Mutations of a minibinder against a fluke tegument antigen

Target, a tegument antigen from Echinostomatoidea, or possibly one domain of it: MEPFVEVFFAIDKDHSENITFEELQDYVTENQLDHNMIGRWKSLFDPDNTGTITLDKFCEVLGLKPAEARQMRVEIQKQQHAAGLGPDVIVLAEDMPFENEKDIVEKTKELKAKYKDNYDVIVKELRDYLELRWEKSWNVVITNDSFWMQISHAMGNSFHFRLDDLAFLIWLTPDFA

Starting minibinder, 67 residues: SPSLRRSPDGRRWLVSQAGLREVIYLFLRLFGADSPEHIEEIAALFEDLPEPDVDEVKEAVIRVARQ

Co-folded model of the target and the binder:
């Protein structure tokens, strides 16, 4: 019943697990839905008039398990982040804030357009950019073939993606204790 | 659910004909028209597809609910 969990989290934009009446009304207006839906949802999911629709109550009414819905939220968030990077990007592995991933993708596209197939320059310029923008010591690998990889990285500073036919493998060297 | 699966590219949900009416029913409960005849009306739109796209089913339900 994963598609219905996606509806809940499309309305609960701050992912508080509580849909306020204001969030529900905004969703109805944005999607040009019938405003009678608001009263219907309150009757179905907030019969005790607590003022919010909880994930637990939503799942109870629809016959879903809340633990499974929370697992699906993690997957939905991953898919939304990947979709926000554009249709030409495939995320291979990540542990990085979305804003940083978007910044890196935009810079990578700029360098690829400027230097084409001069991968020695692209990899150097990308590493120099990362180290100017953030801390040192970043690592960058570009490959157009199969690879197997096992690395350690500083928490929140790993991003591996494919742009068209090239894989870009990017991570910050972890601090030693 | 055995009636629902991801598309090969992982970007869409697909529903088998066996699960289609339950999906339509649940979307009708969410988006606003609880009539049994709407279930069959909407199911008929997808009768020739072995695995309808769940987003297209949702949009069909929303169009009916706007009436």
């Amino acid at each position: 019943m994963e598609p219905f969990v996606e509806v809940f989290f499309a309305i609960d934009k701050d992912h508080s697990e509580n849909i306020t009446f204001e969030e529900l009304q905004d969703y109805v207006t944005e999607n040009q839905l019938d405003h009678n839906m608001i009263g219907r949802w309150k009757s179905l999911f907030d019969p005790d008039n607590t003022g919010t629709i909880t994930l637990d109550k939503f799942c109870e009414v629809l016959g879903l398990k809340p633990a499974e819905a929370r697992q699906m939220r993690v997957e939905i968030q991953k898919q939304q982040h990947a979709a926000g990077l554009g249709p030409d990007v495939i995320v291979l592995a990540e542990d990085m804030p979305f804003e940083n991933e978007k910044d890196i993708v935009e810079k990578t596209k700029e360098l690829k357009a400027k230097y084409k197939d001069n991968y020695d320059v692209i990899v150097k310029e990308l590493r120099d950019y990362l180290e100017l923008r953030w801390e040192k010591s970043w690592n960058v690998v570009i490959t157009n073939d199969s690879f197997w990889m096992q690395i350690s990285h500083a928490m929140g500073n790993s991003f591996h993606f494919r742009l068209d036919d090239l894989a870009f493998l990017i991570w910050l060297t972890p601090d030693f204790a | 659910s055995p009636s629902l699966r991801r598309s090969p590219d992982g970007r869409r949900w697909l529903v088998s004909q066996a699960g289609l009416r339950e999906v339509i029913y649940l979307f009708l409960r969410l988006f606003g028209a609880d009539s049994p005849e709407h279930i069959e009306e909407i199911a008929a739109l997808f009768e020739d597809l072995p695995e309808p796209d769940v987003d297209e089913v949702k949009e069909a339900v929303i169009r009916v609910a706007r009436q």

The site is a largely helical, hydrophobic surface that includes target Met1, Pro3, Phe4, Val7, Leu33, Met37, Trp41, Phe45 and Phe58, along with the charged Glu6 and Arg40. The binder meets it mainly through helix 1, assisted by its N-terminal loop, first strand and helix 3. All structures and binding outcomes here are computed predictions, not assay results. Each round mutates the best design so far, the incumbent, and is compared with it.

1. L26K with F31I is expected to give a weaker binder. In the incumbent, these helix 1 residues cover nonpolar surface: Leu26 lies against target Met1 and Phe4, and Phe31 against target Val7, Leu33 and Met37. The variant cannot be placed reliably. Burying a charge or removing an aromatic ring could each be responsible.

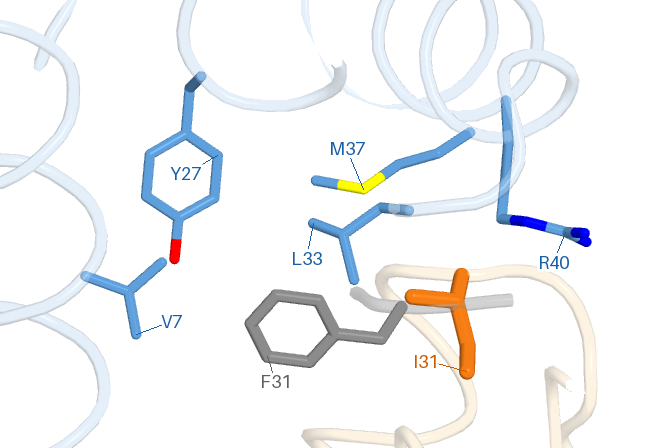
F31I overlaid on the earlier pose near target Val7, Leu33 and Met37, with the old side chain gray, the new one orange and target residues blue. These views use one predicted model apiece and draw its polar contacts as dashes; the text goes by what most predictions agree on, which may be fewer bonds.

2. With E22D and L30V, predicted binding is reduced. Binder Glu22 rests on target Met1, while Leu30 reaches target Trp41, Phe45 and Phe58 and forms a backbone hydrogen bond to Trp41. No dependable complex emerges, perhaps because both replacements have less reach and favor helices less.

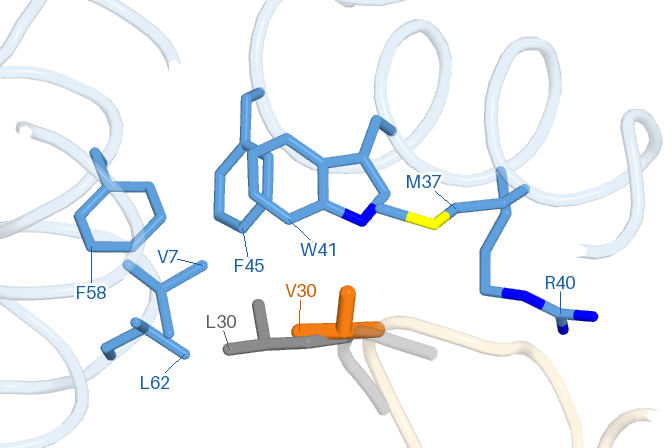
L30V overlaid on the earlier pose near target Trp41, Phe45 and Phe58.

3. I62L and R66A, in helix 3, leave predicted binding essentially unchanged. Leucine keeps the isoleucine's contact with target Leu33. Alanine gives up the arginine's hydrogen bonds to the backbone of target Asn31 and Gln32, which suggests that they contribute little. The incumbent stays.

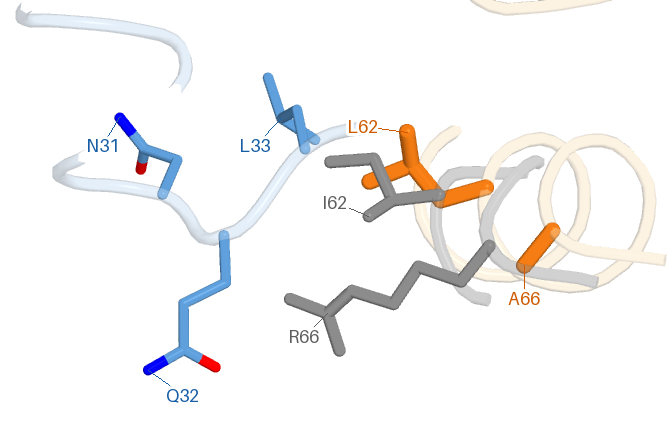
R66A and I62L beside target Asn31, Gln32 and Leu33.

4. L30M with D34L is expected to have little effect on affinity. Binder Met30 still engages target Trp41 and Phe58, trading Phe45 for Phe4 and Val7, so a flexible hydrophobic chain appears to fit. Binder Leu34 loses the aspartate's salt bridge to target Arg40, while Phe31 gains a backbone hydrogen bond to that arginine. Neither mutation is kept.

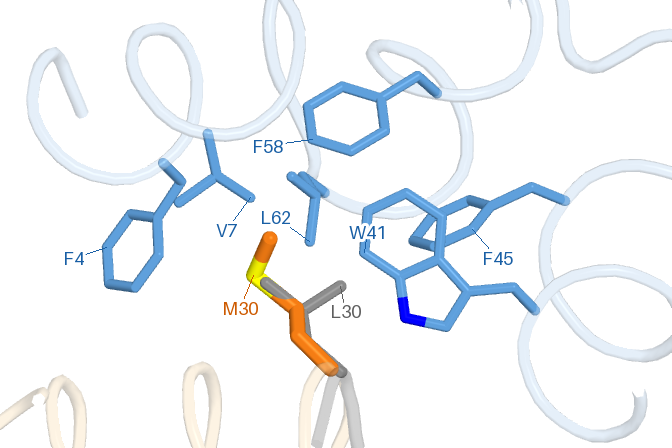
L30M among target Phe4, Val7, Trp41, Phe45 and Phe58.

5. L26P and L30I are expected to reduce affinity. The leucines they replace cover target Met1 and Phe4 and the aromatic cluster around Trp41, and the variant's position is uncertain. Proline probably disrupts helix 1. Isoleucine, like valine, branches next to the backbone and may fit less well than leucine or methionine.

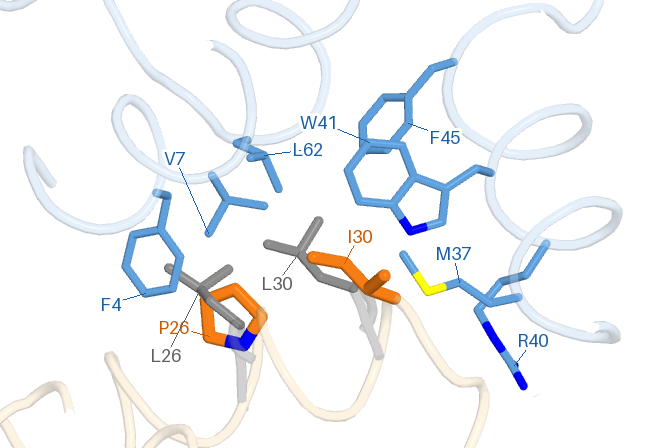
L30I and L26P overlaid on the earlier pose near target Phe4, Trp41 and Phe45.

6. For E22D with R66E, predicted binding is reduced. No reliable pose shows what becomes of the contacts with target Met1 and the Asn31–Gln32 backbone. Alanine is tolerated at binder position 66, so the shorter Asp22 or the added negative charge is a likelier cause than the missing arginine.

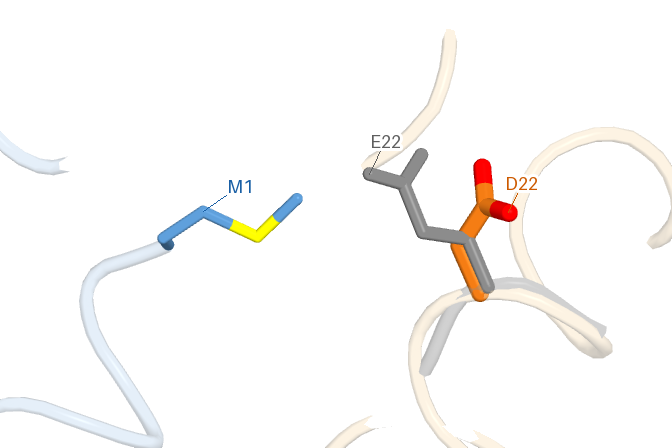
E22D overlaid on the earlier pose beside target Met1.

7. The I42T and D55S variant is expected to be a weaker binder. Neither Ile42 in binder helix 2 nor Asp55 in helix 3 touches the target consistently, so their contacts do not explain why the variant lacks a convincing pose. An effect on the binder's fold is possible.

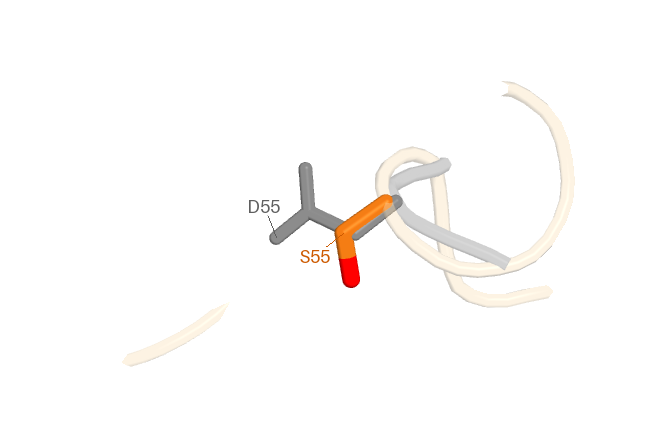
D55S overlaid on the earlier pose, with no target residue close enough to draw.

8. F27W with R29L is expected to give a much stronger binder. Binder Phe27 contacts target Phe4, whereas the larger tryptophan also covers Pro3 and Val7. Binder Arg29 only grazes target Arg40, Leu44, Val61 and Leu62; the leucine settles against Leu44 and forms a backbone hydrogen bond to Arg40. Broader nonpolar burial and removal of a positive charge near Arg40 may both help, though their shares are unknown. This variant becomes the incumbent.

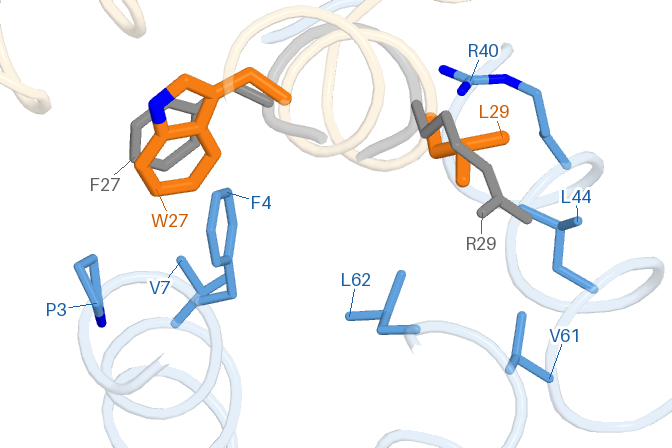
F27W and R29L with target Pro3, Phe4, Val7, Arg40 and Leu44.

9. Predicted binding is reduced by F31Y with L49E. Binder Tyr31 retains target Leu33 and Met37 and hydrogen-bonds to target Tyr27, but leaves Val7. Binder loop position 49 makes no lasting contact in either form. Elsewhere, binder Leu30 loses target Phe58, binder Ile62 loses target Leu33, and binder Asp55 approaches the like-charged target Glu6. The new hydrogen bond apparently does not compensate.

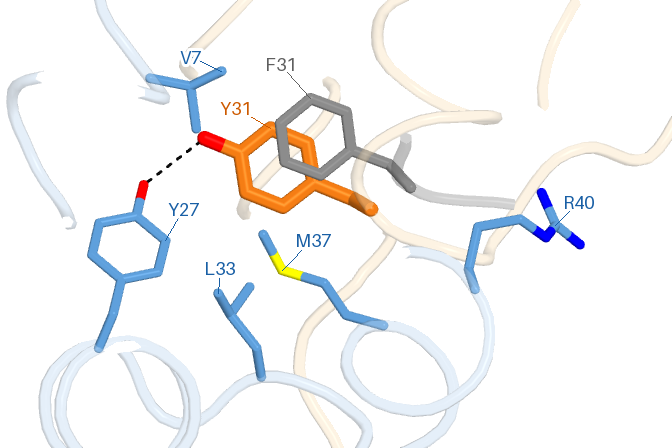
F31Y with target Val7, Tyr27, Leu33 and Met37.

10. F31Y with R66E is expected to reduce affinity sharply. The pair adds a hydroxyl at the nonpolar patch around target Val7 and removes the arginine that bonds to the backbone of target Gln32. The complex is too uncertain to reveal new contacts.

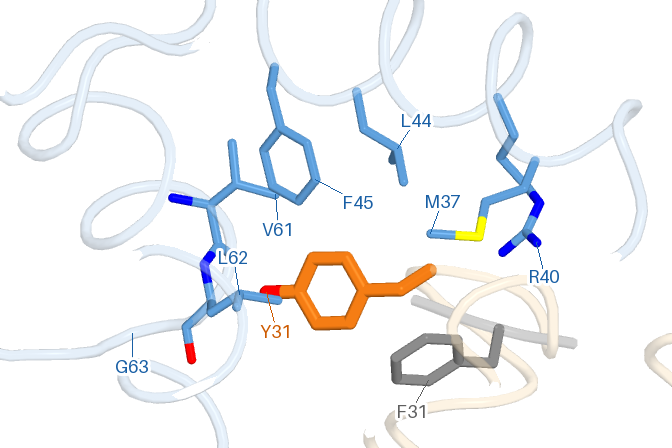
F31Y overlaid on the earlier pose, with target Met37, Arg40, Leu44 and Phe45.

11. Combining F31Y with D34P is expected to give a far weaker binder. Binder Asp34 has no stable target contact in the incumbent, but proline could distort the loop after helix 1, compounding any cost of tyrosine at target Val7, Leu33 and Met37. Without a trustworthy pose, this remains conjecture.

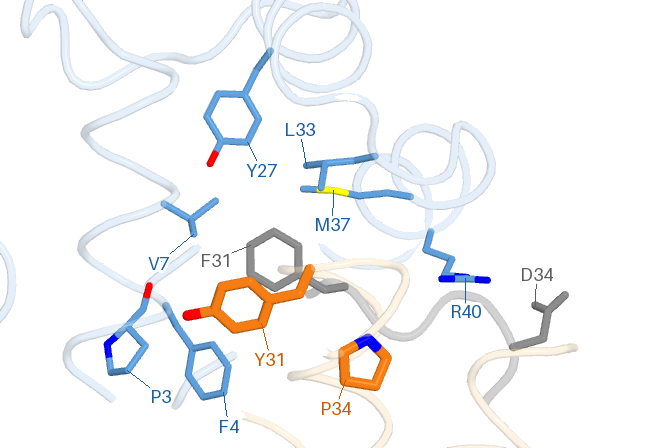
F31Y and D34P with target Val7, Tyr27, Leu33, Met37 and Arg40.

12. With L4M and R6E, in the N-terminal loop, predicted binding is greatly reduced. Binder Leu4 lies on target Met1 and Pro3, and Arg6 brushes target Glu6 and Met72. The variant finds no clear placement. Repulsion between the new glutamate and target Glu6 is plausible, although the methionine may contribute.

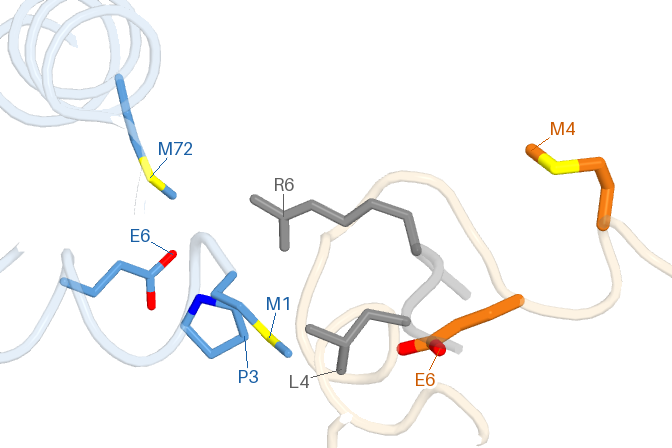
L4M and R6E overlaid on the earlier pose near target Met1, Pro3, Glu6 and Met72.

13. G19D and S35T are expected to enhance affinity. Neither position, in helix 1 and the following loop respectively, contacts the target steadily before or after. The gains lie elsewhere: binder Ser1 meets target Met1, binder Arg6 meets target Gln79, and binder Arg11 meets target Pro87. Replacing glycine may steady the helix, but the mechanism is unresolved. Both mutations pass into the new incumbent.

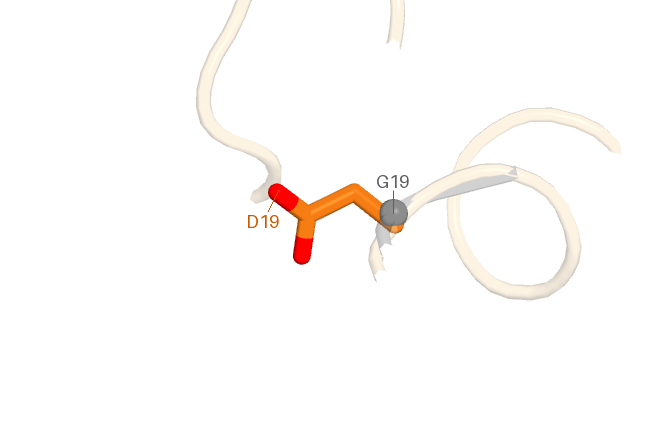
G19D with the old binder overlaid on the new pose and no target residue close enough to draw.

14. F31Y and R66E, applied to this incumbent, are expected to give a much weaker binder. As in round 10, no credible pose emerges once the phenylalanine at target Val7 and the arginine at target Gln32 are replaced. Binder Asp19 and Thr35 do not offset the pair.

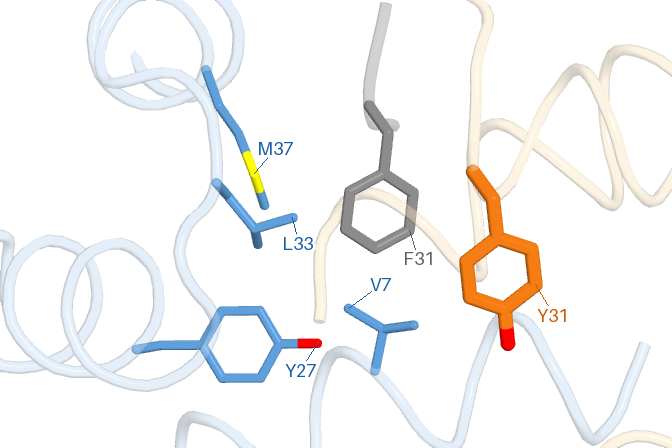
F31Y overlaid on the earlier pose near target Val7, Tyr27, Leu33 and Met37.

15. F31Y with L45E leaves predicted binding greatly reduced. Binder Tyr31 holds target Leu33 and Met37 but not Val7, and position 45 in helix 2 remains without a regular contact. The binder shifts, and its Ser1, Trp13 and Val23 release target Met1, Pro3 and Phe4 respectively. The glutamate might also disturb the binder's internal packing.

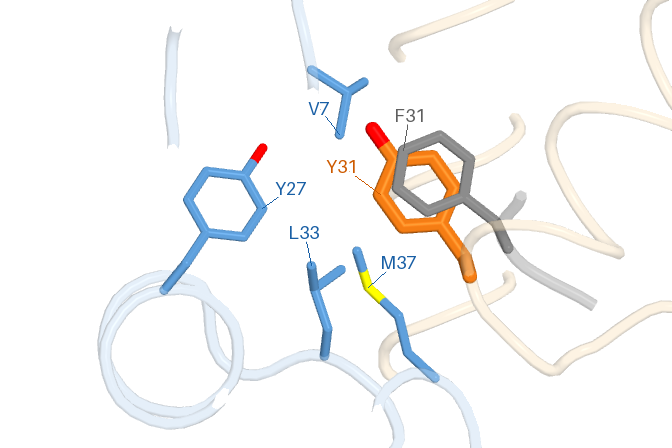
F31Y beside target Val7, Tyr27, Leu33 and Met37.

16. S3D and E59R are expected to reduce affinity substantially. Neither the loop position nor the helix 3 position engages the target consistently, so the effect appears indirect. Binder Arg6, Arg11 and Val23 lose target Gln79, Pro87 and Phe4 respectively, and binder Asp55 nears target Glu6. An added hydrogen bond from binder Arg66 to the target Asn31 backbone seems insufficient to compensate.

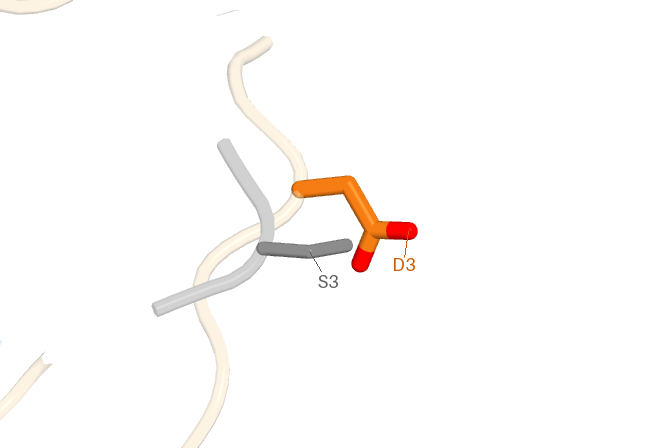
S3D, with no target residue close enough to draw.

17. When F31Y and L49E are made in this incumbent, predicted binding is strongly reduced. Binder Tyr31 again exchanges target Val7 for Tyr27, while Glu49 makes no steady contact. Contacts with target Met1, Phe4 and Gln79 are lost elsewhere, and binder Asp55 again approaches target Glu6. Tyrosine's poor showing with varied partners suggests that the hydroxyl is unwelcome, although it is never tested alone.

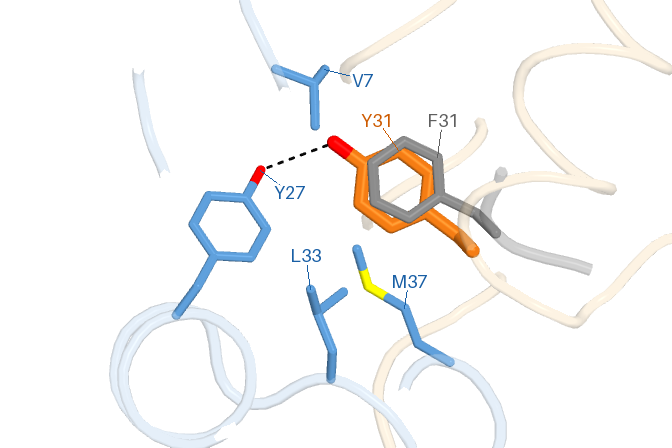
F31Y among target Val7, Tyr27, Leu33 and Met37.

18. The R11W and W27Y variant is expected to be a far weaker binder. Binder Arg11 bonds to the backbone of target Gly86 and rests on Pro87, while Trp27 spans target Pro3, Phe4 and Val7. The variant has no well-defined pose. Tyrosine may cover that patch less well, and tryptophan may be unable to reproduce the arginine's loop contacts.

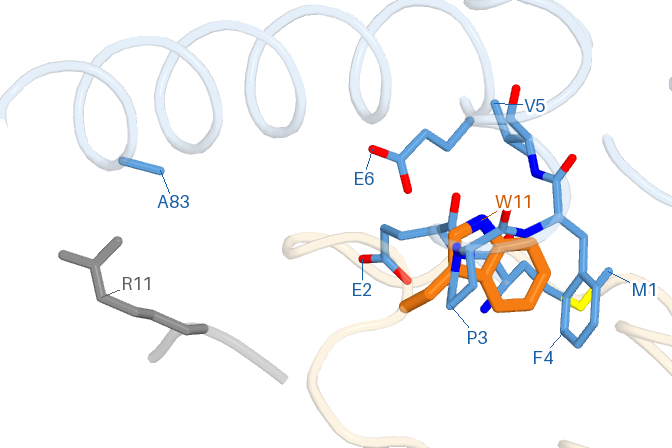
R11W overlaid on the earlier pose near target Glu2, Pro3, Glu6 and Ala83.

The best design, from round 13, carries G19D, F27W, R29L and S35T. It has a confidently modelled interface and is expected to be a much stronger binder than the starting design.

Final sequence: SPSLRRSPDGRRWLVSQADLREVIYLWLLLFGADTPEHIEEIAALFEDLPEPDVDEVKEAVIRVARQ

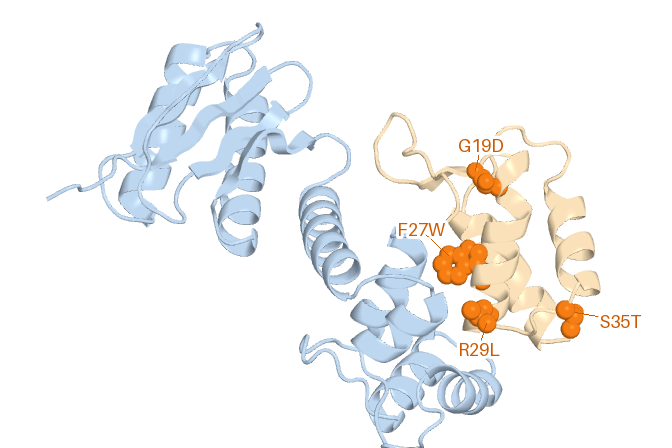
The final complex, with the target pale blue, the binder pale orange and side chains that differ from the start as orange spheres.

The predictions favor a hydrophobic face on binder helix 1. Val23, Leu26 and a broad tryptophan at 27 cover the target's N-terminal patch of Met1, Pro3, Phe4 and Val7. Leucine at 29 meets target Leu44, leucine or methionine at 30 reaches target Trp41 and Phe58, and phenylalanine at 31 fits target Val7, Leu33 and Met37. Backbone hydrogen bonds to target Arg40 and Trp41 secure the end of this helix. Around it, binder Leu4, Arg6, Arg11 and Trp13 extend the interface, and Asp19 with Thr35 appears to help indirectly. Binder position 62 accepts isoleucine or leucine, while the starting polar contacts of Asp34 and Arg66 seem dispensable.

Because mutations come in pairs, individual liabilities are inferred. The predictions disfavor charge or proline at binder position 26, valine or isoleucine at 30, tyrosine or isoleucine at 31, aspartate at 22, glutamate at 66, and acidic groups near target Glu6. They also favor caution away from the interface, where mutations can alter contacts at a distance.